Scientist: The target is an EVE domain-containing protein from Planctomycetales, possibly just one domain of it.

Target: MKTDPRYGYYPWWPEDGDDWLHPEDVAAARAMIPSARVFRRDGETGPFVVLHYGDVKIRAKRTLWQEVKSDGFNLGDWVEVLSRMQSNTPRTGVLCEMHWDETARGLRYQVQENERVIPNWFAADDLRHIEPPQVREFMRIEPQGDDDDWQL

Starting minibinder: GRRLTEEQLEERWRRLMEILERAKREGLSEEEFAEIVREEFGPALSDEFLAALYRFVMRNGQDDEVEEVFKKEFFRLLRRREEEQ

Predicted structure:
Amino acid sequence: MKTDPRYGYYPWWPEDGDDWLHPEDVAAARAMIPSARVFRRDGETGPFVVLHYGDVKIRAKRTLWQEVKSDGFNLGDWVEVLSRMQSNTPRTGVLCEMHWDETARGLRYQVQENERVIPNWFAADDLRHIEPPQVREFMRIEPQGDDDDWQL
Amino acid sequence: GRRLTEEQLEERWRRLMEILERAKREGLSEEEFAEIVREEFGPALSDEFLAALYRFVMRNGQDDEVEEVFKKEFFRLLRRREEEQ
């Protein structure tokens, strides 16, 4: 039975809190917490939970963890930025930041388009999942062989 | 003596918790809580500390392990203020 990943952040961290971090992760963790960054929590090792933020993995005690509800987006997902007010050229890219916004009490995201981060922070309602362009190209011929019978 | 004793630090912690309980009972905002605390304790407690304490308690209620973490930091901040005087 698989457990669903959990999401949350560390809004505060004590000055002498290095002992609450896995020894190998202290420098990386202190560069990233405390902050609004929302980590994906997936697994445990000893007294620590395993946390992911994009390609970064840290291990920390859960004592000061503040859980938030996921919108179904993860860092690395391909997304389209939806235009709500006026027609614009659709923008697409990869989710590169996910933060908790205390004022809005919700998640906010940044999207990287062609190696540049769009400066805006988007809500889930501003975004839609899309397939990576290369994945779509490789998957275009699934049901029909070139010389086979008619597919269903 | 010249420095706050542990008993005096404990008393000040109890006072801070009383202010936080008042904030919960009366529905005070984070800003109103912080103003009361600054009036009582001066600038010894950082805005970041007060914001975190308020938000944690208001969202999760009190938890003994979390409370001990904030209390330890509270003592450290007050002692740091003494050293600056």

Where does the binder sit?

Colleague: Its third and fourth helices rest on target loops bearing aromatic Tyr9, Trp12 and Trp20, acidic Glu15, Asp16, Asp19 and Glu102, and Thr63, Leu64 and Gln66. All structures and binding effects here are computed, not measured. Each trial mutates the best design so far, the reference.

Scientist: Take R55H+R59T+R76H. In the binder's third helix, Arg55 and Arg59 form salt bridges with target Glu102; Arg59 also hydrogen-bonds to Tyr9 and lies near Arg105. In the fourth, Arg76 grazes Glu15. Would you keep this variant or drop it?

Colleague: Keep it as the reference; predicted binding improves greatly. His55 hydrogen-bonds to target Gln66, which Thr59 just brushes, while His76 hydrogen-bonds to Glu15 and packs against Asp16. Binder Lys72 switches from Asp16 to Asp19. Relief of repulsion from Arg105 may help, but this trial cannot separate the mutations.

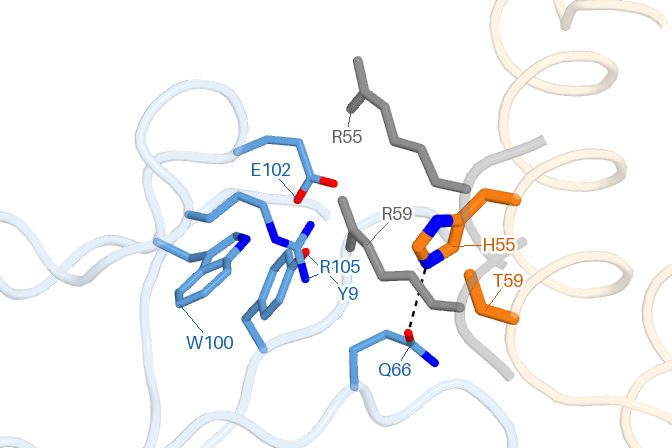
R59T and R55H near target Tyr9, Gln66, Glu102 and Arg105, with old side chains gray, new ones orange and target residues blue. Here and below, any dashes link polar atoms that lie close in one sampled model; the text follows the consensus of the predictions, so the two can differ.

Scientist: Binder Glu48 skims target Trp12, Val66 rests on Thr63, and His76 meets Glu15 and Asp16. Does E48S+V66R+H76R hold on more tightly?

Colleague: Seemingly not; its modelled grip loosens sharply. Ser48 still skims Trp12, Arg66 hydrogen-bonds to Thr63's backbone, and Arg76 forms a salt bridge with Glu15. However, the Asp16 packing and Lys72's bridge to Asp19 disappear, perhaps outweighing those gains.

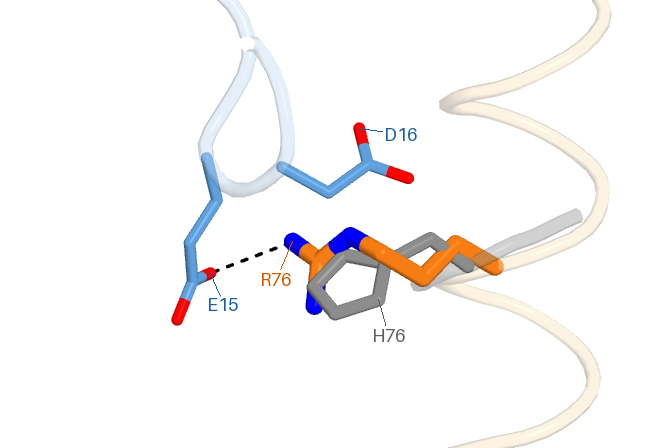
H76R beside target Glu15 and Asp16.

Scientist: Phe70, in the binder's fourth helix, lies against target Trp12. Does F70N confer improved recognition?

Colleague: No, predicted recognition is much worse, with no reliable bound arrangement. A small, polar asparagine probably cannot replace the phenyl ring's broad hydrophobic contact.

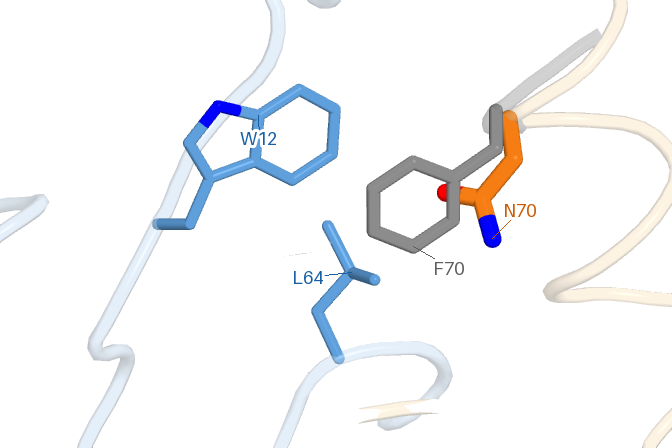
F70N overlaid on the earlier pose, near target Trp12 and Leu64.

Scientist: What about F56H+F70R+E73K? Binder Phe56 touches target Pro11, Leu64 and Gln66, and Phe70 touches Trp12. Glu73 packs on Trp12, Pro14 and Glu15 and hydrogen-bonds to the backbone of Glu15 and Asp16. Keep or drop?

Colleague: Drop it; predicted binding suffers badly, and the binder's placement is uncertain. Lysine might seem suited to an acidic loop, but cannot accept backbone hydrogen bonds as glutamate can. Both phenylalanines also go, so blame is unresolved.

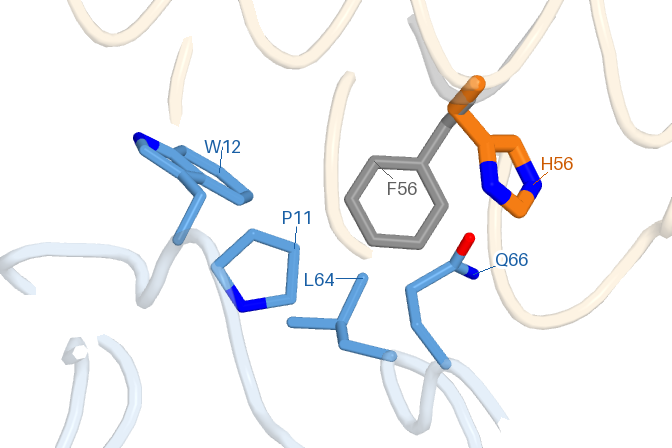
F56H overlaid on the earlier pose, near target Pro11, Trp12, Leu64 and Gln66.

Scientist: Does V66R+H76R grip more tightly, replacing the valine on target Thr63 and the histidine on Glu15 and Asp16?

Colleague: Apparently not; the computed hold is far weaker. Arg66 packs on Thr63 and Arg76 pairs with Glu15, but binder Glu73 loses its contacts with Glu15. So the earlier decline did not require E48S.

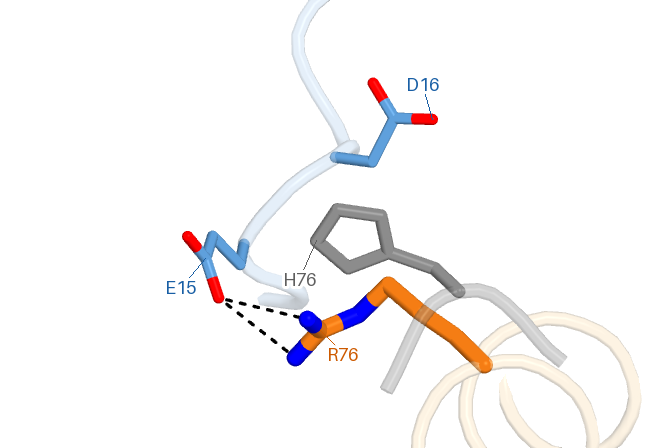
H76R with target Glu15 and Asp16.

Scientist: Binder His55 hydrogen-bonds to target Gln66, which Asn60 only grazes. Does H55R+N60L improve recognition?

Colleague: Yes, predicted recognition improves, making this the reference. Arg55 hydrogen-bonds to Tyr9, packs on Pro11 and bridges to Glu102, while Leu60 has no stable contact. Binder Glu65 gains bonds to target Trp20 and Lys61. Arginine's reach may help, though neither mutation is tested alone.

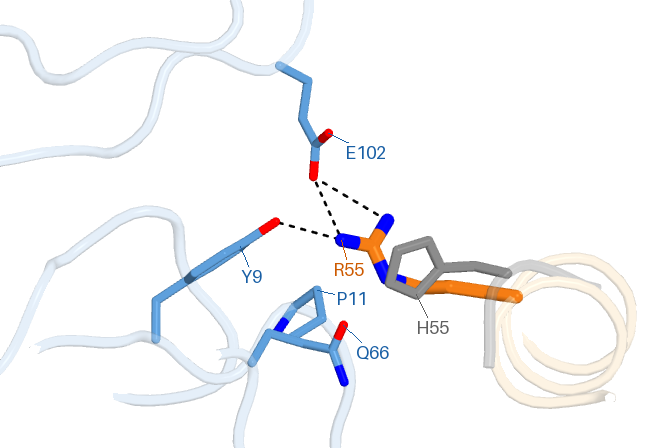
H55R among target Tyr9, Pro11, Gln66 and Glu102.

Scientist: On this reference, Val66 still meets target Thr63, and His76 meets Glu15 and Asp16. Would you keep V66R+H76R here?

Colleague: Drop it; binding is expected to suffer greatly. Arg66 bonds to Thr63's backbone and Arg76 pairs with Glu15, but the Asp16 packing and Glu65's new bonds vanish. Opposite charges apparently do not guarantee a good fit.

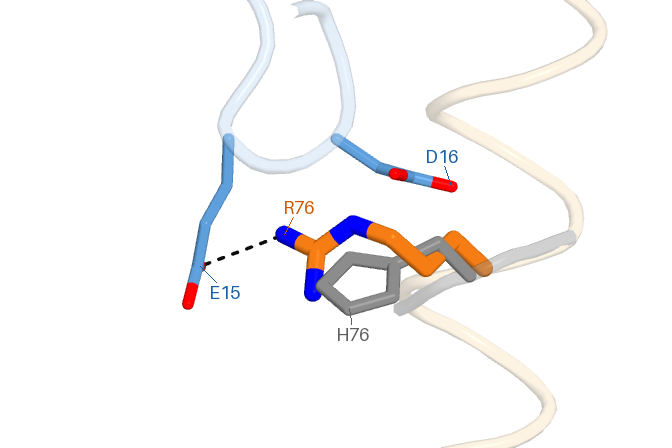
H76R next to target Glu15 and Asp16.

Scientist: Along the binder's fourth helix, Glu68 lies on target Trp20, Phe70 lies on Trp12, and Arg80 pairs with Glu15. Does E68L+F70K+R80N hold more tightly?

Colleague: Seemingly not; the predicted grip is far looser, with no dependable pose. Losing Phe70 could suffice, given F70N, though removing Arg80's charge may contribute.

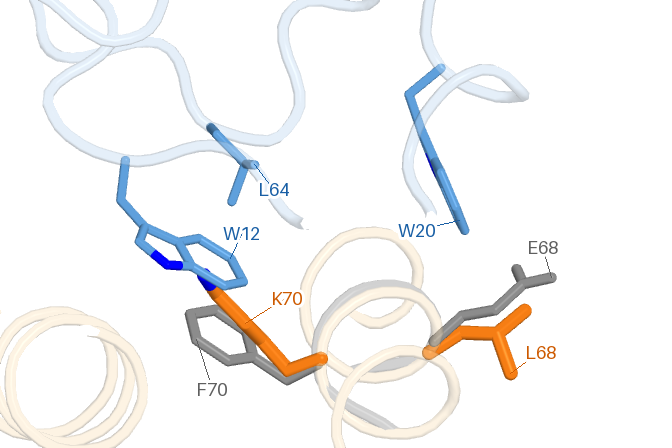
F70K and E68L overlaid on the earlier pose, near target Trp12, Trp20 and Leu64.

Scientist: Binder Glu48 now packs on target Trp12, and Arg55 meets Tyr9, Pro11 and Glu102. Does E48L+R55L improve recognition?

Colleague: No, modelled recognition worsens markedly. Leu48 hardly reaches Trp12, and Leu55 retains only Pro11. Glu65's bonds to Trp20 and Lys61 also go. Added hydrophobicity seems to buy no packing here, but either mutation could be responsible.

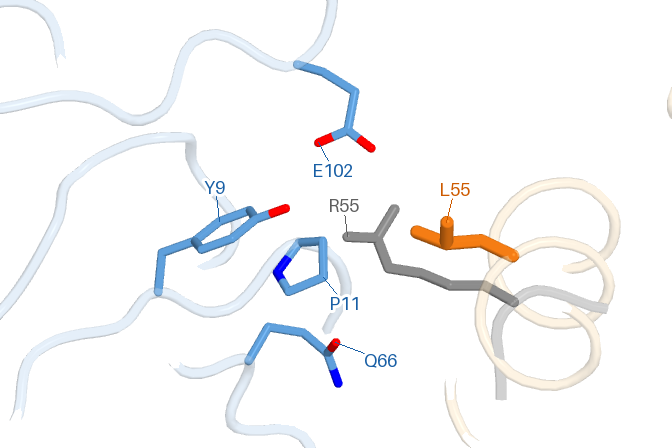
R55L near target Tyr9, Pro11, Gln66 and Glu102.

Scientist: Keep or drop E21D+E48S+H76R? Glu21, in the binder's first helix, has no lasting target contact; Glu48 rests on Trp12, and His76 on Glu15 and Asp16.

Colleague: Drop it; predicted binding falls steeply. Asp21 stays out of contact, Ser48 merely brushes Trp12, and Arg76 pairs with Asp16 instead of contacting Glu15. Lys72 loses Asp19. H76R is the recurring suspect.

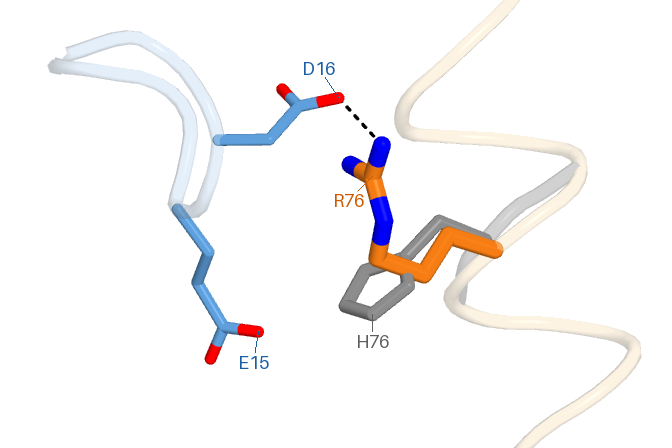
H76R near target Glu15 and Asp16, with the old binder overlaid on the new pose.

Scientist: Does H76R alone hold more tightly, changing just that histidine against target Glu15 and Asp16?

Colleague: Evidently not; its computed grip loosens greatly. Arg76 packs on Glu15, but the hydrogen bond and Asp16 contact are gone. This isolates position 76: the compact histidine ring probably fits the acidic loop better than a long, flexible arginine.

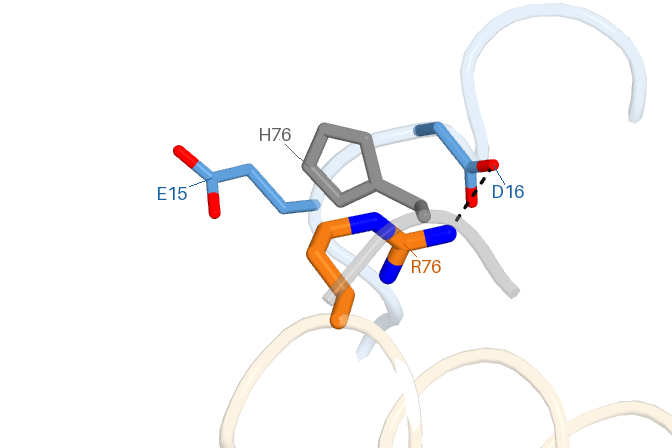
H76R alongside target Glu15 and Asp16.

Scientist: Binder Gly1, at the terminus, and Glu35, in the second helix, lack steady target contacts, while Val66 touches Thr63. Does G1S+E35R+V66R improve recognition?

Colleague: No; predicted recognition is essentially unaffected, so the reference stays. Ser1 and Arg35 remain uninvolved, and Arg66 bonds to Thr63's backbone. V66R seems tolerated, suggesting H76R drives their joint losses.

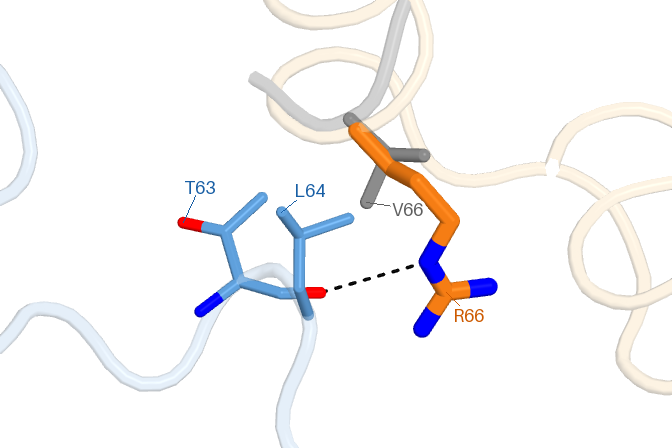
V66R beside target Thr63 and Leu64.

Scientist: Would you keep Q8E+V66T? Gln8, in the binder's first helix, has no regular target partner, and Val66 rests on Thr63.

Colleague: Either way; predicted binding scarcely shifts, and the reference stands. Glu8 remains unengaged, Thr66 brushes Thr63 and Leu64, and Phe70 gains packing on Leu64. Position 66 appears permissive.

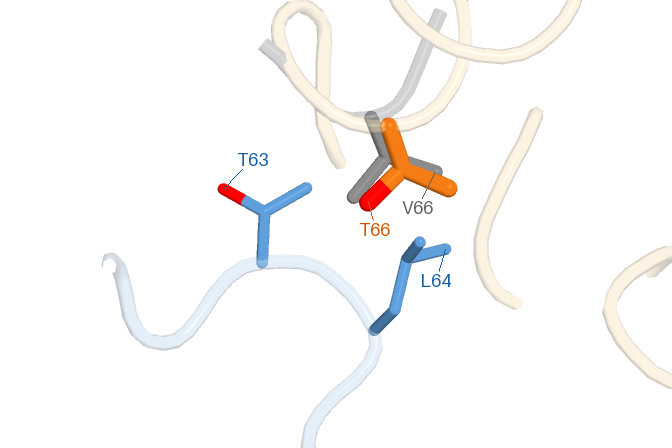
V66T beside target Thr63 and Leu64.

Scientist: Leu50 and Ala51, in the binder's third helix, make no sustained target contact. Does L50I+A51S hold more tightly?

Colleague: Seemingly not; its modelled grip stays similar, so neither is carried forward. The replacements also stay clear. Glu65 loses Trp20, Lys61 and Thr63, suggesting those contacts are dispensable.

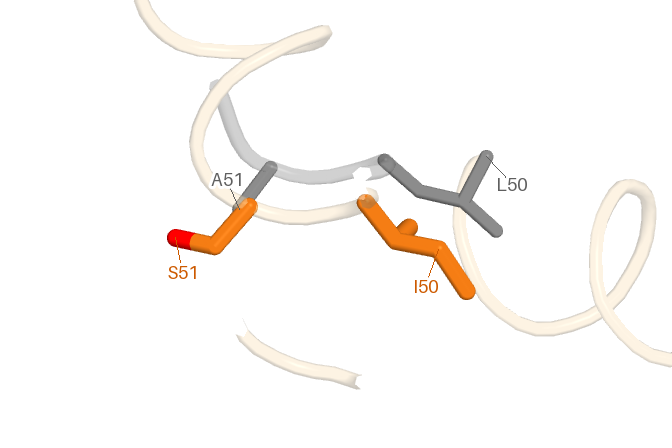
L50I and A51S, with no target residue close enough to draw.

Scientist: Gln62, in the loop between the binder's third and fourth helices, has no stable target contact. Does Q62W improve recognition?

Colleague: Yes, predicted recognition improves, and this becomes the reference. Trp62 itself has no steady target contact. Binder Leu60 gains packing on Gln66, and Val69 on Thr63, while Arg55 loses Pro11, Phe56 loses Gln66 and Glu65 loses its Trp20 bond. The effect may be indirect; the contacts don't clearly explain it.

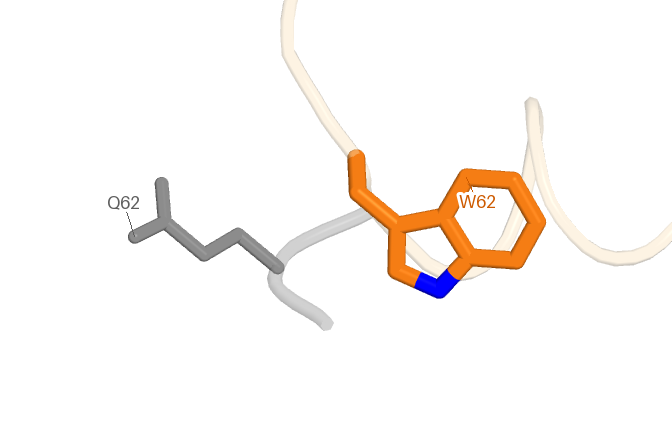
Q62W, with the old binder overlaid on the new pose and no target residue close enough to draw.

Scientist: Binder Arg55 retains its salt bridge with target Glu102. Keep or drop R55A?

Colleague: Either way; predicted binding barely moves, and the reference keeps arginine. Ala55 makes no lasting contact, so the bridge seems to add little here. That cautions against crediting position 55 for the earlier swings.

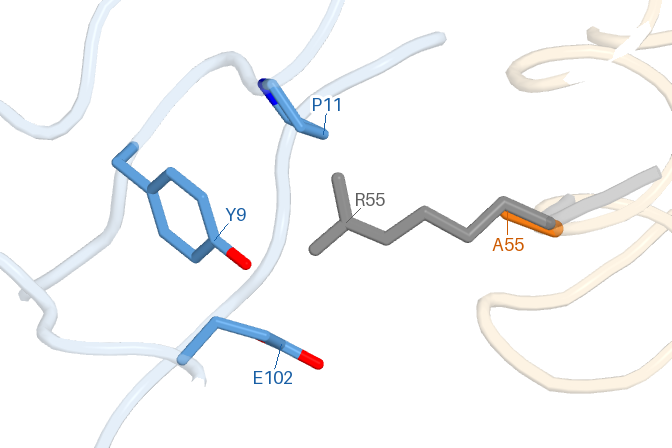
R55A near target Tyr9, Pro11 and Glu102.

Scientist: Which design is best overall?

Colleague: The one carrying R59T+N60L+Q62W+R76H, with Arg55 restored. It is predicted to bind far better than the start, with a confidently modelled interface.

Final design: GRRLTEEQLEERWRRLMEILERAKREGLSEEEFAEIVREEFGPALSDEFLAALYRFVMTLGWDDEVEEVFKKEFFHLLRRREEEQ

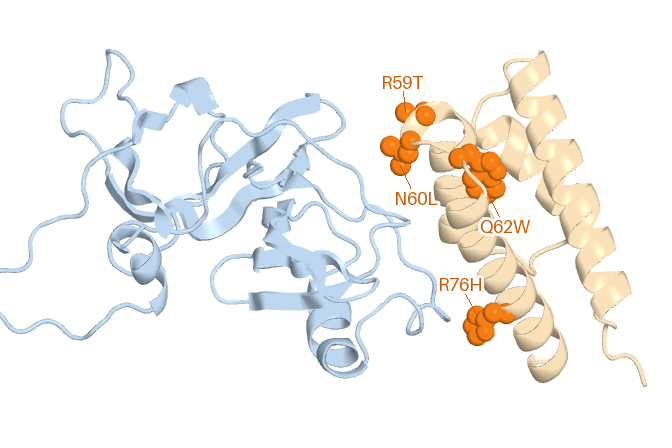
The final complex, target pale blue and binder pale orange, with side chains that differ from the start as orange spheres.

Scientist: What does this target want from a binder?

Colleague: The predictions favor a hydrophobic center: binder Phe70 and Ala52 against target Trp12, Phe56 against Pro11 and Leu64, and Val69 among Trp12, Pro14 and Trp20. Along the acidic loop, they favor His76 on Glu15 and Asp16, supported by Glu73's backbone hydrogen bonds, Lys72 pairing with Asp19, and Arg80 with Glu15. Of these, only Phe70 and His76 are tested individually.

Tryptophan at 62 is favored, apparently indirectly, while position 66 seems flexible and Arg55 can give way to alanine. The predictions argue against polar or charged replacements for Phe70, leucines at 48 and 55 together, and arginine at 76, however attractive its charge looks.